# Mutating a nanobody against a DUF3310 protein

The target was a DUF3310 domain-containing protein from Hyphomicrobiales, possibly just one domain of it: MTHRHIDPKGWTLAKIDDVIGYGGLPAWLELRDAVRSDPNLLPKIRRIASHGTKHGEDIDAYRFWLNIADHLEGEHKAKAAPVGE

The starting nanobody, numbered sequentially along its chain, was: EVQLVESGGGLVQAGGSLRLSCAASGRSSREVYIGWFRQAPGKERTFVARIQLILDTTYYADSVKGRFTISRDNAKNTVYLQMNSLKPEDTAIYYCAAGSGGDSEESFPYWGQGTQVTVSS

Co-folded model of the target and the binder:
Amino acid sequence: MTHRHIDPKGWTLAKIDDVIGYGGLPAWLELRDAVRSDPNLLPKIRRIASHGTKHGEDIDAYRFWLNIADHLEGEHKAKAAPVGE
Amino acid sequence: EVQLVESGGGLVQAGGSLRLSCAASGRSSREVYIGWFRQAPGKERTFVARIQLILDTTYYADSVKGRFTISRDNAKNTVYLQMNSLKPEDTAIYYCAAGSGGDSEESFPYWGQGTQVTVSS
Repeated sequence: MTHRHIDPKGWTLAKIDDVIGYGGLPAWLELRDAVRSDPNLLPKIRRIASHGTKHGEDIDAYRFWLNIADHLEGEHKAKAAPVGE
Repeated sequence: EVQLVESGGGLVQAGGSLRLSCAASGRSSREVYIGWFRQAPGKERTFVARIQLILDTTYYADSVKGRFTISRDNAKNTVYLQMNSLKPEDTAIYYCAAGSGGDSEESFPYWGQGTQVTVSS
């Protein structure tokens, strides 16, 4: 099985919210690494961060992670683009 | 608490090179930027360079572009400023700072004590 494992119990919406809203730099780095290994986490991050910019206590953290998600999605698309095109 | 310690300053002739180090320690926080600022005698402290620790993206003041390179060691909590082609106007106390971004002192709540760089002709 060459597909990157998706662990829904490991990176739940609640855990992502805890990491973005209350985590420190080591937790943020772990989330970044998780997304680089499994870009399917990006929709969860975008959902949590979009909600947090409207309702969160630390709006700046959620805005930051929207920008991070945009960058990481761009990395993933650039990495995928050379396949036959 | 983030604690920052600079090292690597000294006396160097114009055209020379120095590498400054900024060792970060303490409890983790969300200061995702490490920056270098400098203060020449009698002048305001000014921005030199910064690195964003999540994506490793960098930004430089125009006066140092092409001569200075900010980087970090992923295995250590250390950020470096490689300074090449040094000029007498680079003479200053160099400070490492940690914060949330931007190129102003207001965006960086944590500061080291500074390291002196002196460039002689």

Every structure and binding outcome here came from prediction, and none was measured.

## Design 1: S29D/Q52N/I54V/G101R

We begin with S29D/Q52N/I54V/G101R, which scored below the starting nanobody. In CDR1, D29 lost the backbone hydrogen bond that serine had made with target L25. In CDR2, N52 still met target F64, while the shorter V54 held target R32, F64 and I68 but no longer reached W28 or L29. In CDR3, R101 gained contact with target D60, close to the like-charged R63. The losses may have outweighed that gain, and the start remained the running best.

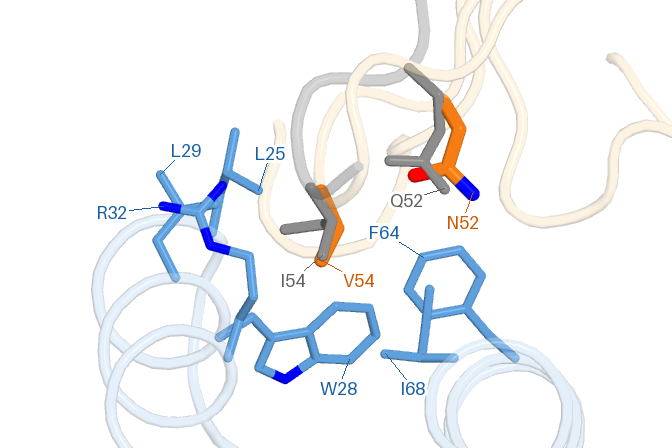
I54V and Q52N are shown near target W28, L29, R32, F64 and I68, with old side chains in gray, new ones in orange and target residues in blue. Here and below, any dashes link polar atoms that lie close in one sampled model; the discussion ignores those that don't recur across predictions.

## Design 2: Q52N

With Q52N alone, computed binding went down. Glutamine had rested against the ring of target F64, whereas asparagine, one carbon shorter, only grazed F64 and I68. In this setting the extra reach seemed to matter.

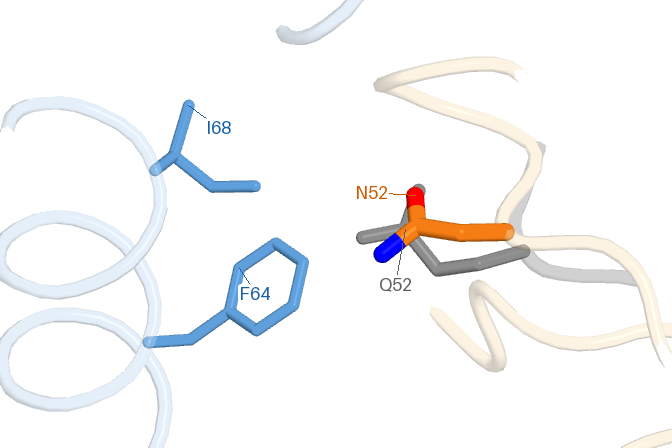
Q52N is shown beside target F64 and I68.

## Design 3: V32P

V32P was predicted to be harmless, scoring about level with the running best. This CDR1 valine had touched target W28 and F64, and proline kept only F64. A small nonpolar ring was apparently an adequate substitute, but the mutation was not carried forward.

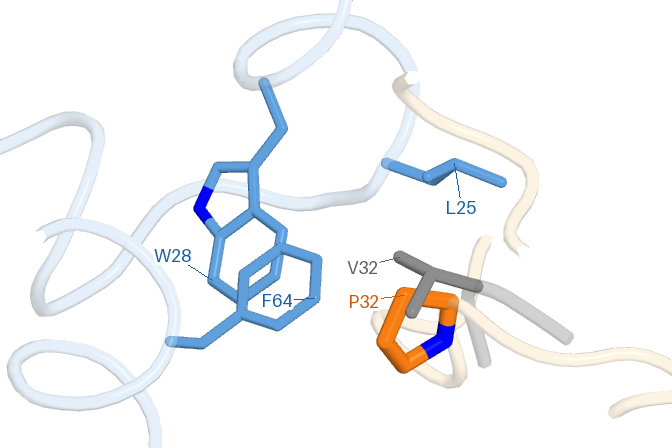
V32P is shown with target L25, W28 and F64.

## Design 4: R30G/L53Y

R30G/L53Y was predicted to diminish binding sharply, and the complex could not be modelled reliably. Consider what the CDR1 arginine had been doing: it hydrogen-bonded to the backbone of target I20, G21 and G23, lay against W28 and formed a salt bridge with D58. Glycine has no side chain for any of that. The bulky tyrosine in CDR2 may also have contributed, replacing a leucine that had only brushed target L25, L29 and R32.

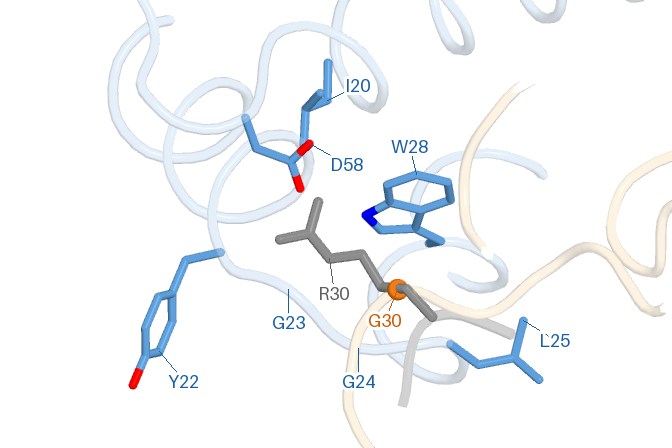
R30G is shown with target I20, G23, W28 and D58.

## Design 5: S29D/Q52N/I54V/S100I

Predicted affinity increased with S29D/Q52N/I54V/S100I, and this became the running best. Serine 100 in CDR3 had made no lasting contact, but isoleucine settled against target W28, D60, A61 and F64, and the binder's Y33 now met F64 too. D29 kept the backbone bond to target L25 and nestled against G24 and L25. N52 stayed on F64, while V54 again gave up W28 and L29. Covering the target's aromatic rings with a branched hydrocarbon was a plausible source of the gain, although the mutations arrived together.

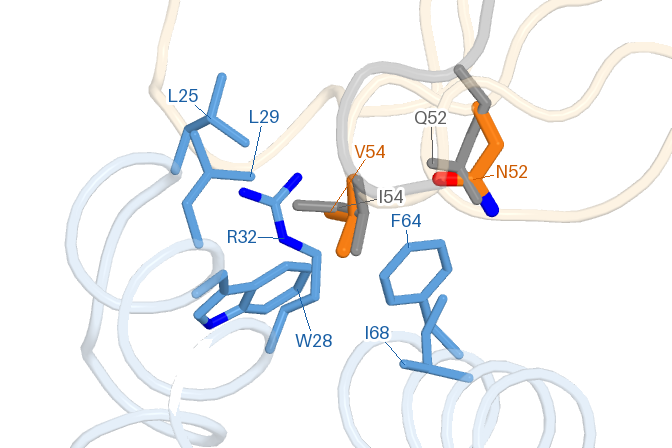
I54V and Q52N are shown among target L25, W28, L29, R32, F64 and I68.

## Design 6: T57H

T57H scored below the running best. The CDR2 threonine had only skimmed target H71, and histidine made fuller contact with it. An added contact was therefore no guarantee of a better prediction, and the contacts did not explain the decline.

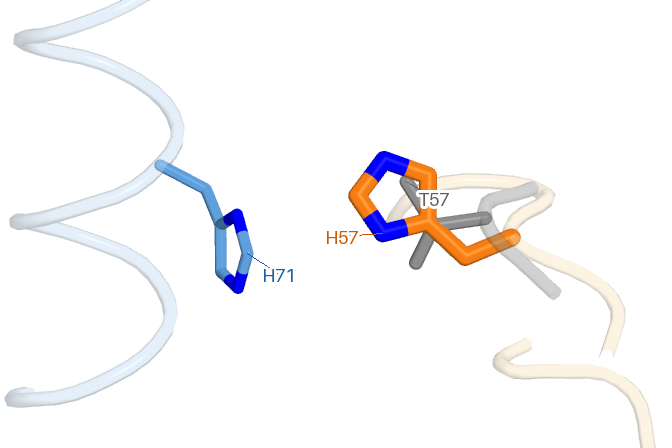
T57H is shown next to target H71.

## Design 7: D29S/V32L/Y33L/N52D

For D29S/V32L/Y33L/N52D, computed binding went down steeply. The restored S29 lacked the backbone bond to target L25. L32 still touched target W28 and F64, but L33 lost tyrosine's contact with F64, and D52 scarcely reached that ring. The binder's R30 also slipped off W28. Thinner coverage of the aromatic patch, with a new charge beside it, probably contributed.

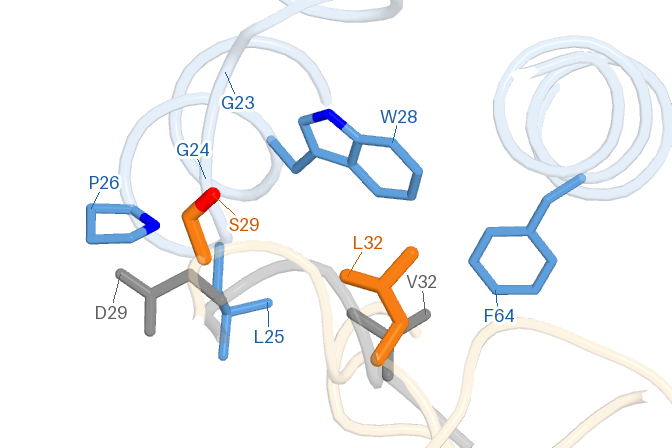
V32L and D29S are shown with target G24, L25, W28 and F64.

## Design 8: G101R

G101R was predicted to boost binding and joined the running best. Glycine had offered no stable contact, while arginine lay against the acidic target D60. That pairing apparently outweighed both the nearby positive charge of target R63 and the loss of contact between the binder's I100 and F64.

Now recall design 1, which differed from this one only in having serine at position 100. It had scored below the start, so the comparison singled out I100 as helpful to predicted binding.

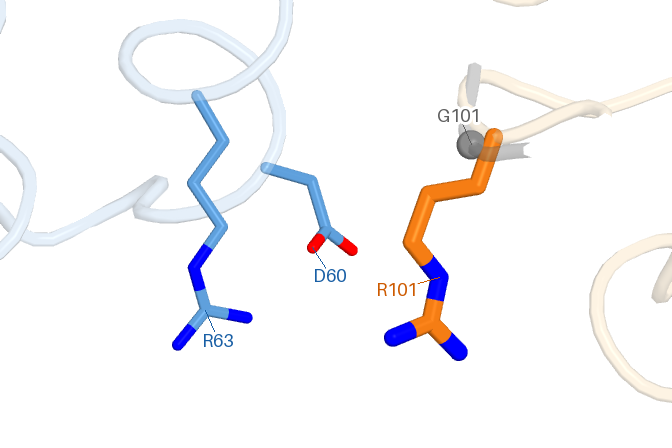
G101R is shown with target D60 and R63.

## Design 9: V32E/I100L

V32E/I100L scored far below the running best. Glutamate still touched target W28 and F64, but brought a charge to a nonpolar surface, which is usually costly. Leucine, branched differently from isoleucine, kept target D60 and lost W28 and A61. Either change could have been responsible, and a new contact between the binder's V54 and W28 did not compensate.

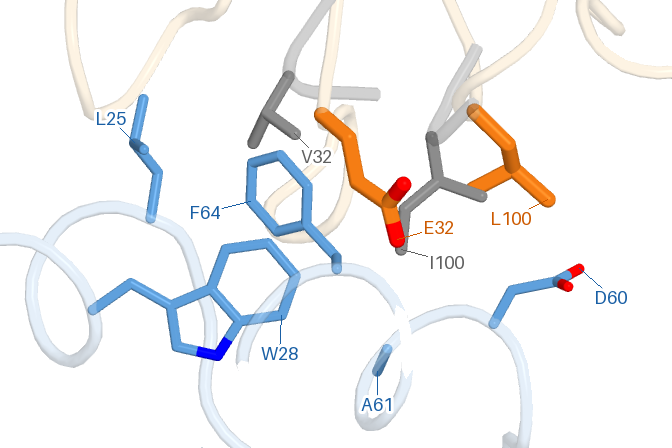
V32E and I100L are shown with target W28, D60, A61 and F64.

## Design 10: Y33I/L55Y

Y33I/L55Y was predicted to be very harmful, leaving no trustworthy model of the complex. Y33 had rested on target F64, and L55 in CDR2 had fitted against the helical residues I68, H71 and L72. Removing one ring might have uncovered F64, and adding the other might have crowded the helix, but the effects could not be separated.

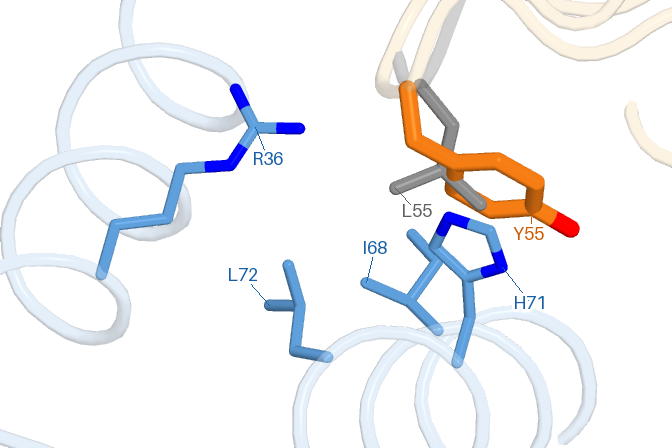
L55Y is shown with target R36, I68, H71 and L72.

## Design 11: R30S/V54P/D56T/T58S

Predicted affinity decreased greatly with R30S/V54P/D56T/T58S, and the binder's placement became uncertain. Serine lacked the length and charge of R30, which had linked the target's backbone to its D58. Proline constrained the CDR2 backbone just where V54 had hydrogen-bonded to target R32. The binder's D56 and T58 had made little or no contact, making the first two mutations the likelier causes.

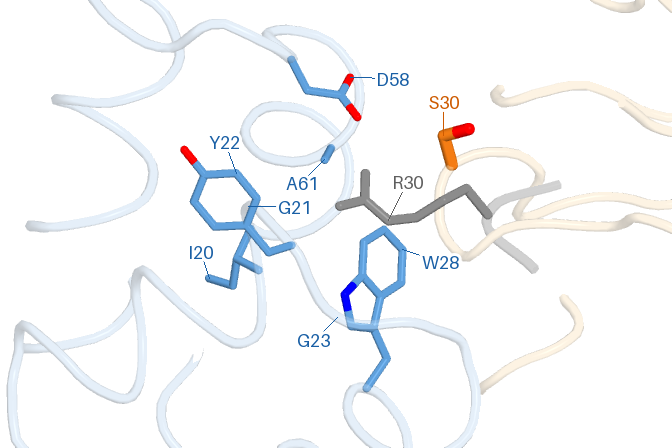
R30S is shown near target I20, G21, G23 and D58, with the variant laid onto the earlier design's pose.

## Design 12: D29Q/L55F

With D29Q/L55F, computed binding went down a long way, and no dependable arrangement emerged. D29 had bonded to target L25 through its backbone, which glutamine could in principle also do. Phenylalanine kept position 55 hydrophobic but put a ring where leucine had met target I68, H71 and L72. Together with design 10, this suggested a poor fit for aromatics there, though neither was tested alone.

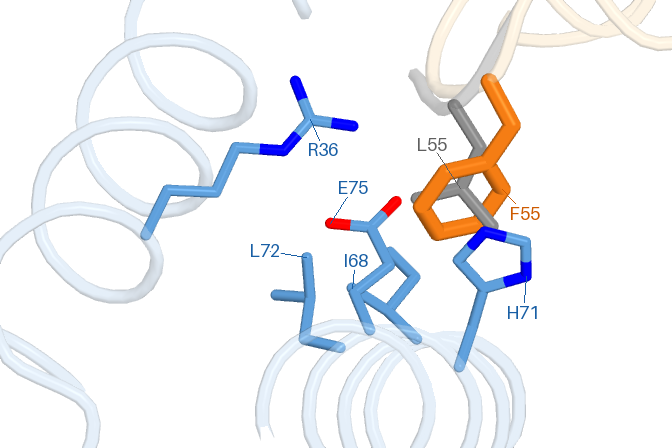
L55F is shown with target R36, I68, H71, L72 and E75.

## Design 13: V32P/I34V

V32P/I34V scored above the running best and replaced it. This time proline touched both target W28 and F64, as valine had, while position 34 stayed out of the interface. Around them, the binder's V54 gained W28 and I100 regained F64, although R30 left W28. A small reshaping of CDR1 may have seated the neighboring loops better. Since V32P had been neutral in the starting nanobody, the gain could have come from I34V, the pair, or proline's new surroundings.

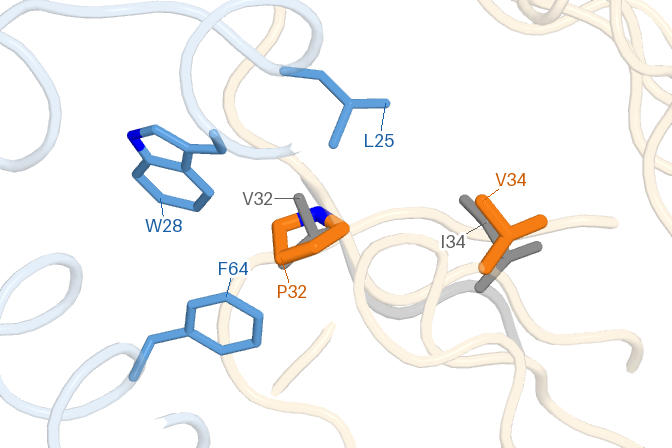
V32P and I34V are shown with target L25, W28 and F64.

## Design 14: R30N/L53I

R30N/L53I was predicted to diminish binding severely, with no reliable model of the interface. Short, neutral asparagine could not reproduce arginine's salt bridge to target D58 and was unlikely to reach the same backbone groups. Isoleucine also changed the branching of a residue that by now leaned on target L25, so the cause remained ambiguous.

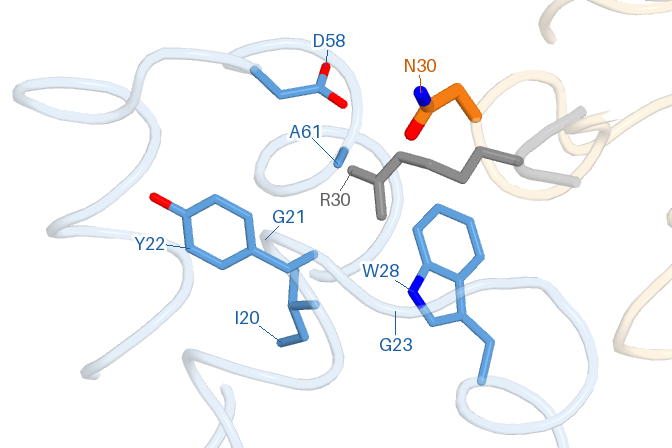
R30N is shown near target I20, G21, G23 and D58, with the variant superimposed on the earlier design's pose.

## Design 15: R30Q

Predicted affinity decreased with R30Q, a direct test of that arginine. Glutamine hydrogen-bonded to the backbone of target L25, giving up the bonds to I20, G21 and G23 and the salt bridge with D58. The binder's D29 lost its own bond to L25, and V54 traded target W28 for L29. A neutral amide apparently could not stand in for arginine's charged, branching tip.

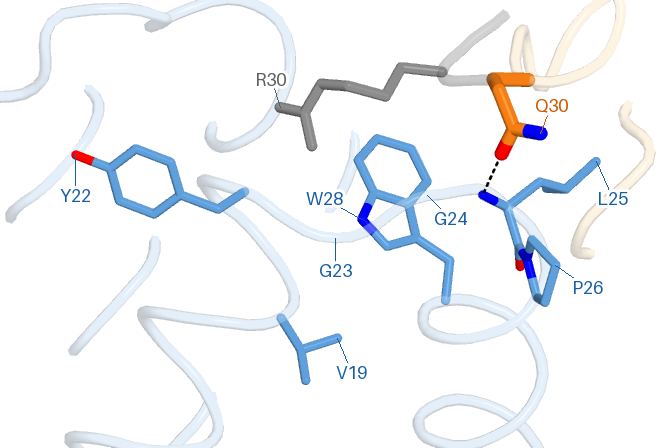
R30Q is shown with target G23, G24, L25 and W28.

## Design 16: D29E/R30K/Y33A/I100D

D29E/R30K/Y33A/I100D scored far below the running best. E29 preserved the backbone bond to target L25. Lysine kept the salt bridge with target D58 and the bond to G21, but missed I20 and G23. A33 lost target F64, and the binder's V54 lost W28. Meanwhile D100 gave up isoleucine's nonpolar contacts and placed a negative charge near target D60. Repulsion and lost packing probably added up.

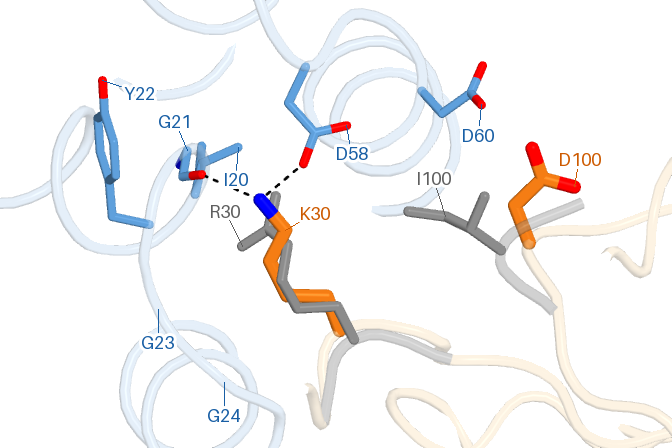
R30K and I100D are shown with target I20, G21, G23, D58 and D60.

## Design 17: P32F/N52Q/L53M/L55P

P32F/N52Q/L53M/L55P was predicted to be strongly harmful. The large F32 kept target W28 but exchanged F64 for G24 and L25. Q52 made no lasting contact, M53 stayed on L25, and P55 retained only target H71. The binder's V54 lost F64 and its hydrogen bond to target R32, and R30 lost its bond to I20. Such widespread losses suggested that both CDR1 and CDR2 had shifted.

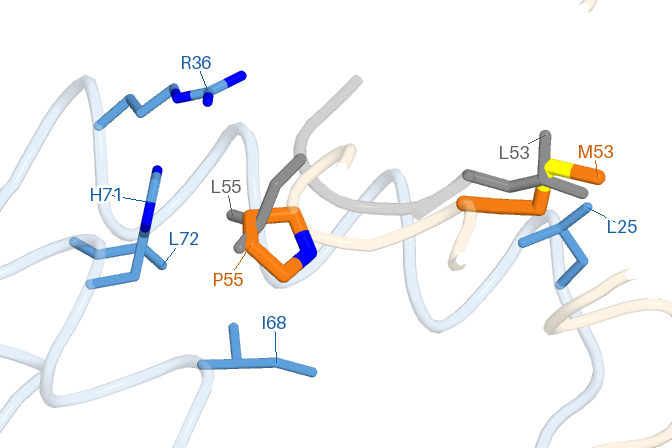
L55P and L53M are shown with target L25, I68, H71 and L72.

## Design 18: D29E/L53A

Computed binding went down with D29E/L53A. E29 lost the backbone bond to target L25, and alanine only brushed the L25 side chain that leucine had covered. Both mutations thus loosened contact with the same target residue. Because E29 had kept its bond in design 16, that loss seemed to depend on its surroundings.

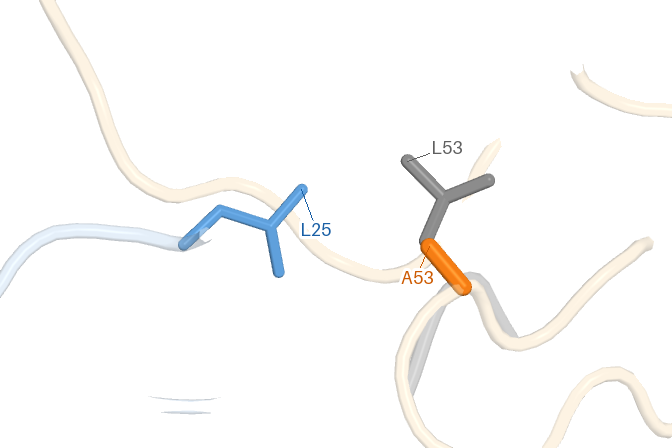
L53A is shown beside target L25.

## Design 19: R30G

R30G on its own scored below the running best. Glycine made only glancing contact with target L25, the arginine's hydrogen bonds and salt bridge disappeared, and the binder's V54 lost target W28. The decline was milder than in design 4, which had also carried L53Y and lacked the later gains.

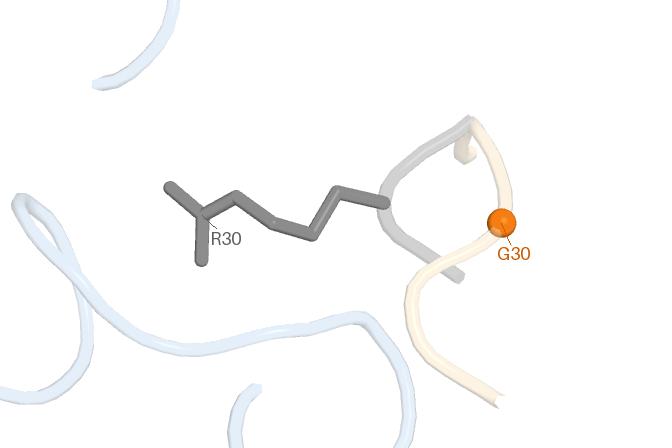
R30G is shown with the old binder laid onto the new pose, with no target residue near enough to be drawn.

## What the predictions favored

The overall best was design 13, carrying S29D/V32P/I34V/Q52N/I54V/S100I/G101R. It scored far above the start, with a confidently modelled interface.

Its sequence was: EVQLVESGGGLVQAGGSLRLSCAASGRSDREPYVGWFRQAPGKERTFVARINLVLDTTYYADSVKGRFTISRDNAKNTVYLQMNSLKPEDTAIYYCAAGIRGDSEESFPYWGQGTQVTVSS

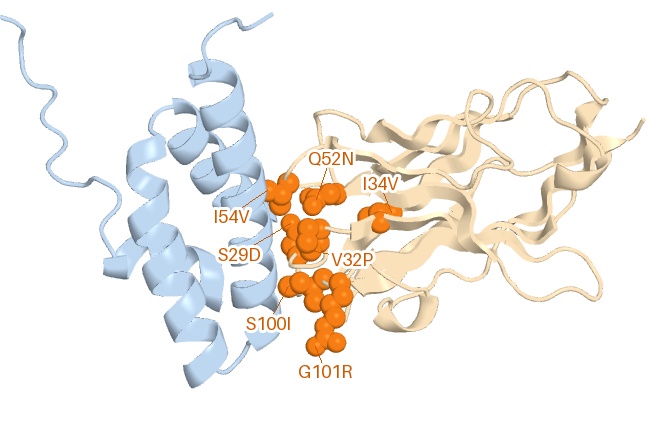
The whole final complex is shown with the target in pale blue, the binder in pale orange and the side chains that differ from the start as orange spheres.

At the center, the predictions favored compact nonpolar side chains over target W28 and F64. The binder's P32, V54 and I100 touched both rings, with Y33 and N52 completing the cover of F64. Leucines suited the flanks, with L53 against target L25 and L55 against I68, H71 and L72.

Around that patch, the predictions favored arginines facing the target's aspartates. R30 paired with target D58 while bonding to the backbone of I20, G21 and G23, and every design that replaced it scored lower. R101 formed a salt bridge with target D60 in the final model, despite R63 nearby. The binder's backbone added hydrogen bonds, from D29 to target L25 and from V54 to target R32.

The clearest things to avoid were replacing R30, putting histidine at position 57, and shortening Q52 without accompanying changes. Acidic residues at binder positions 32, 52 or 100, aromatics or proline at 55, and loss of Y33 also went with much weaker predicted binding, although each was seen only alongside other mutations.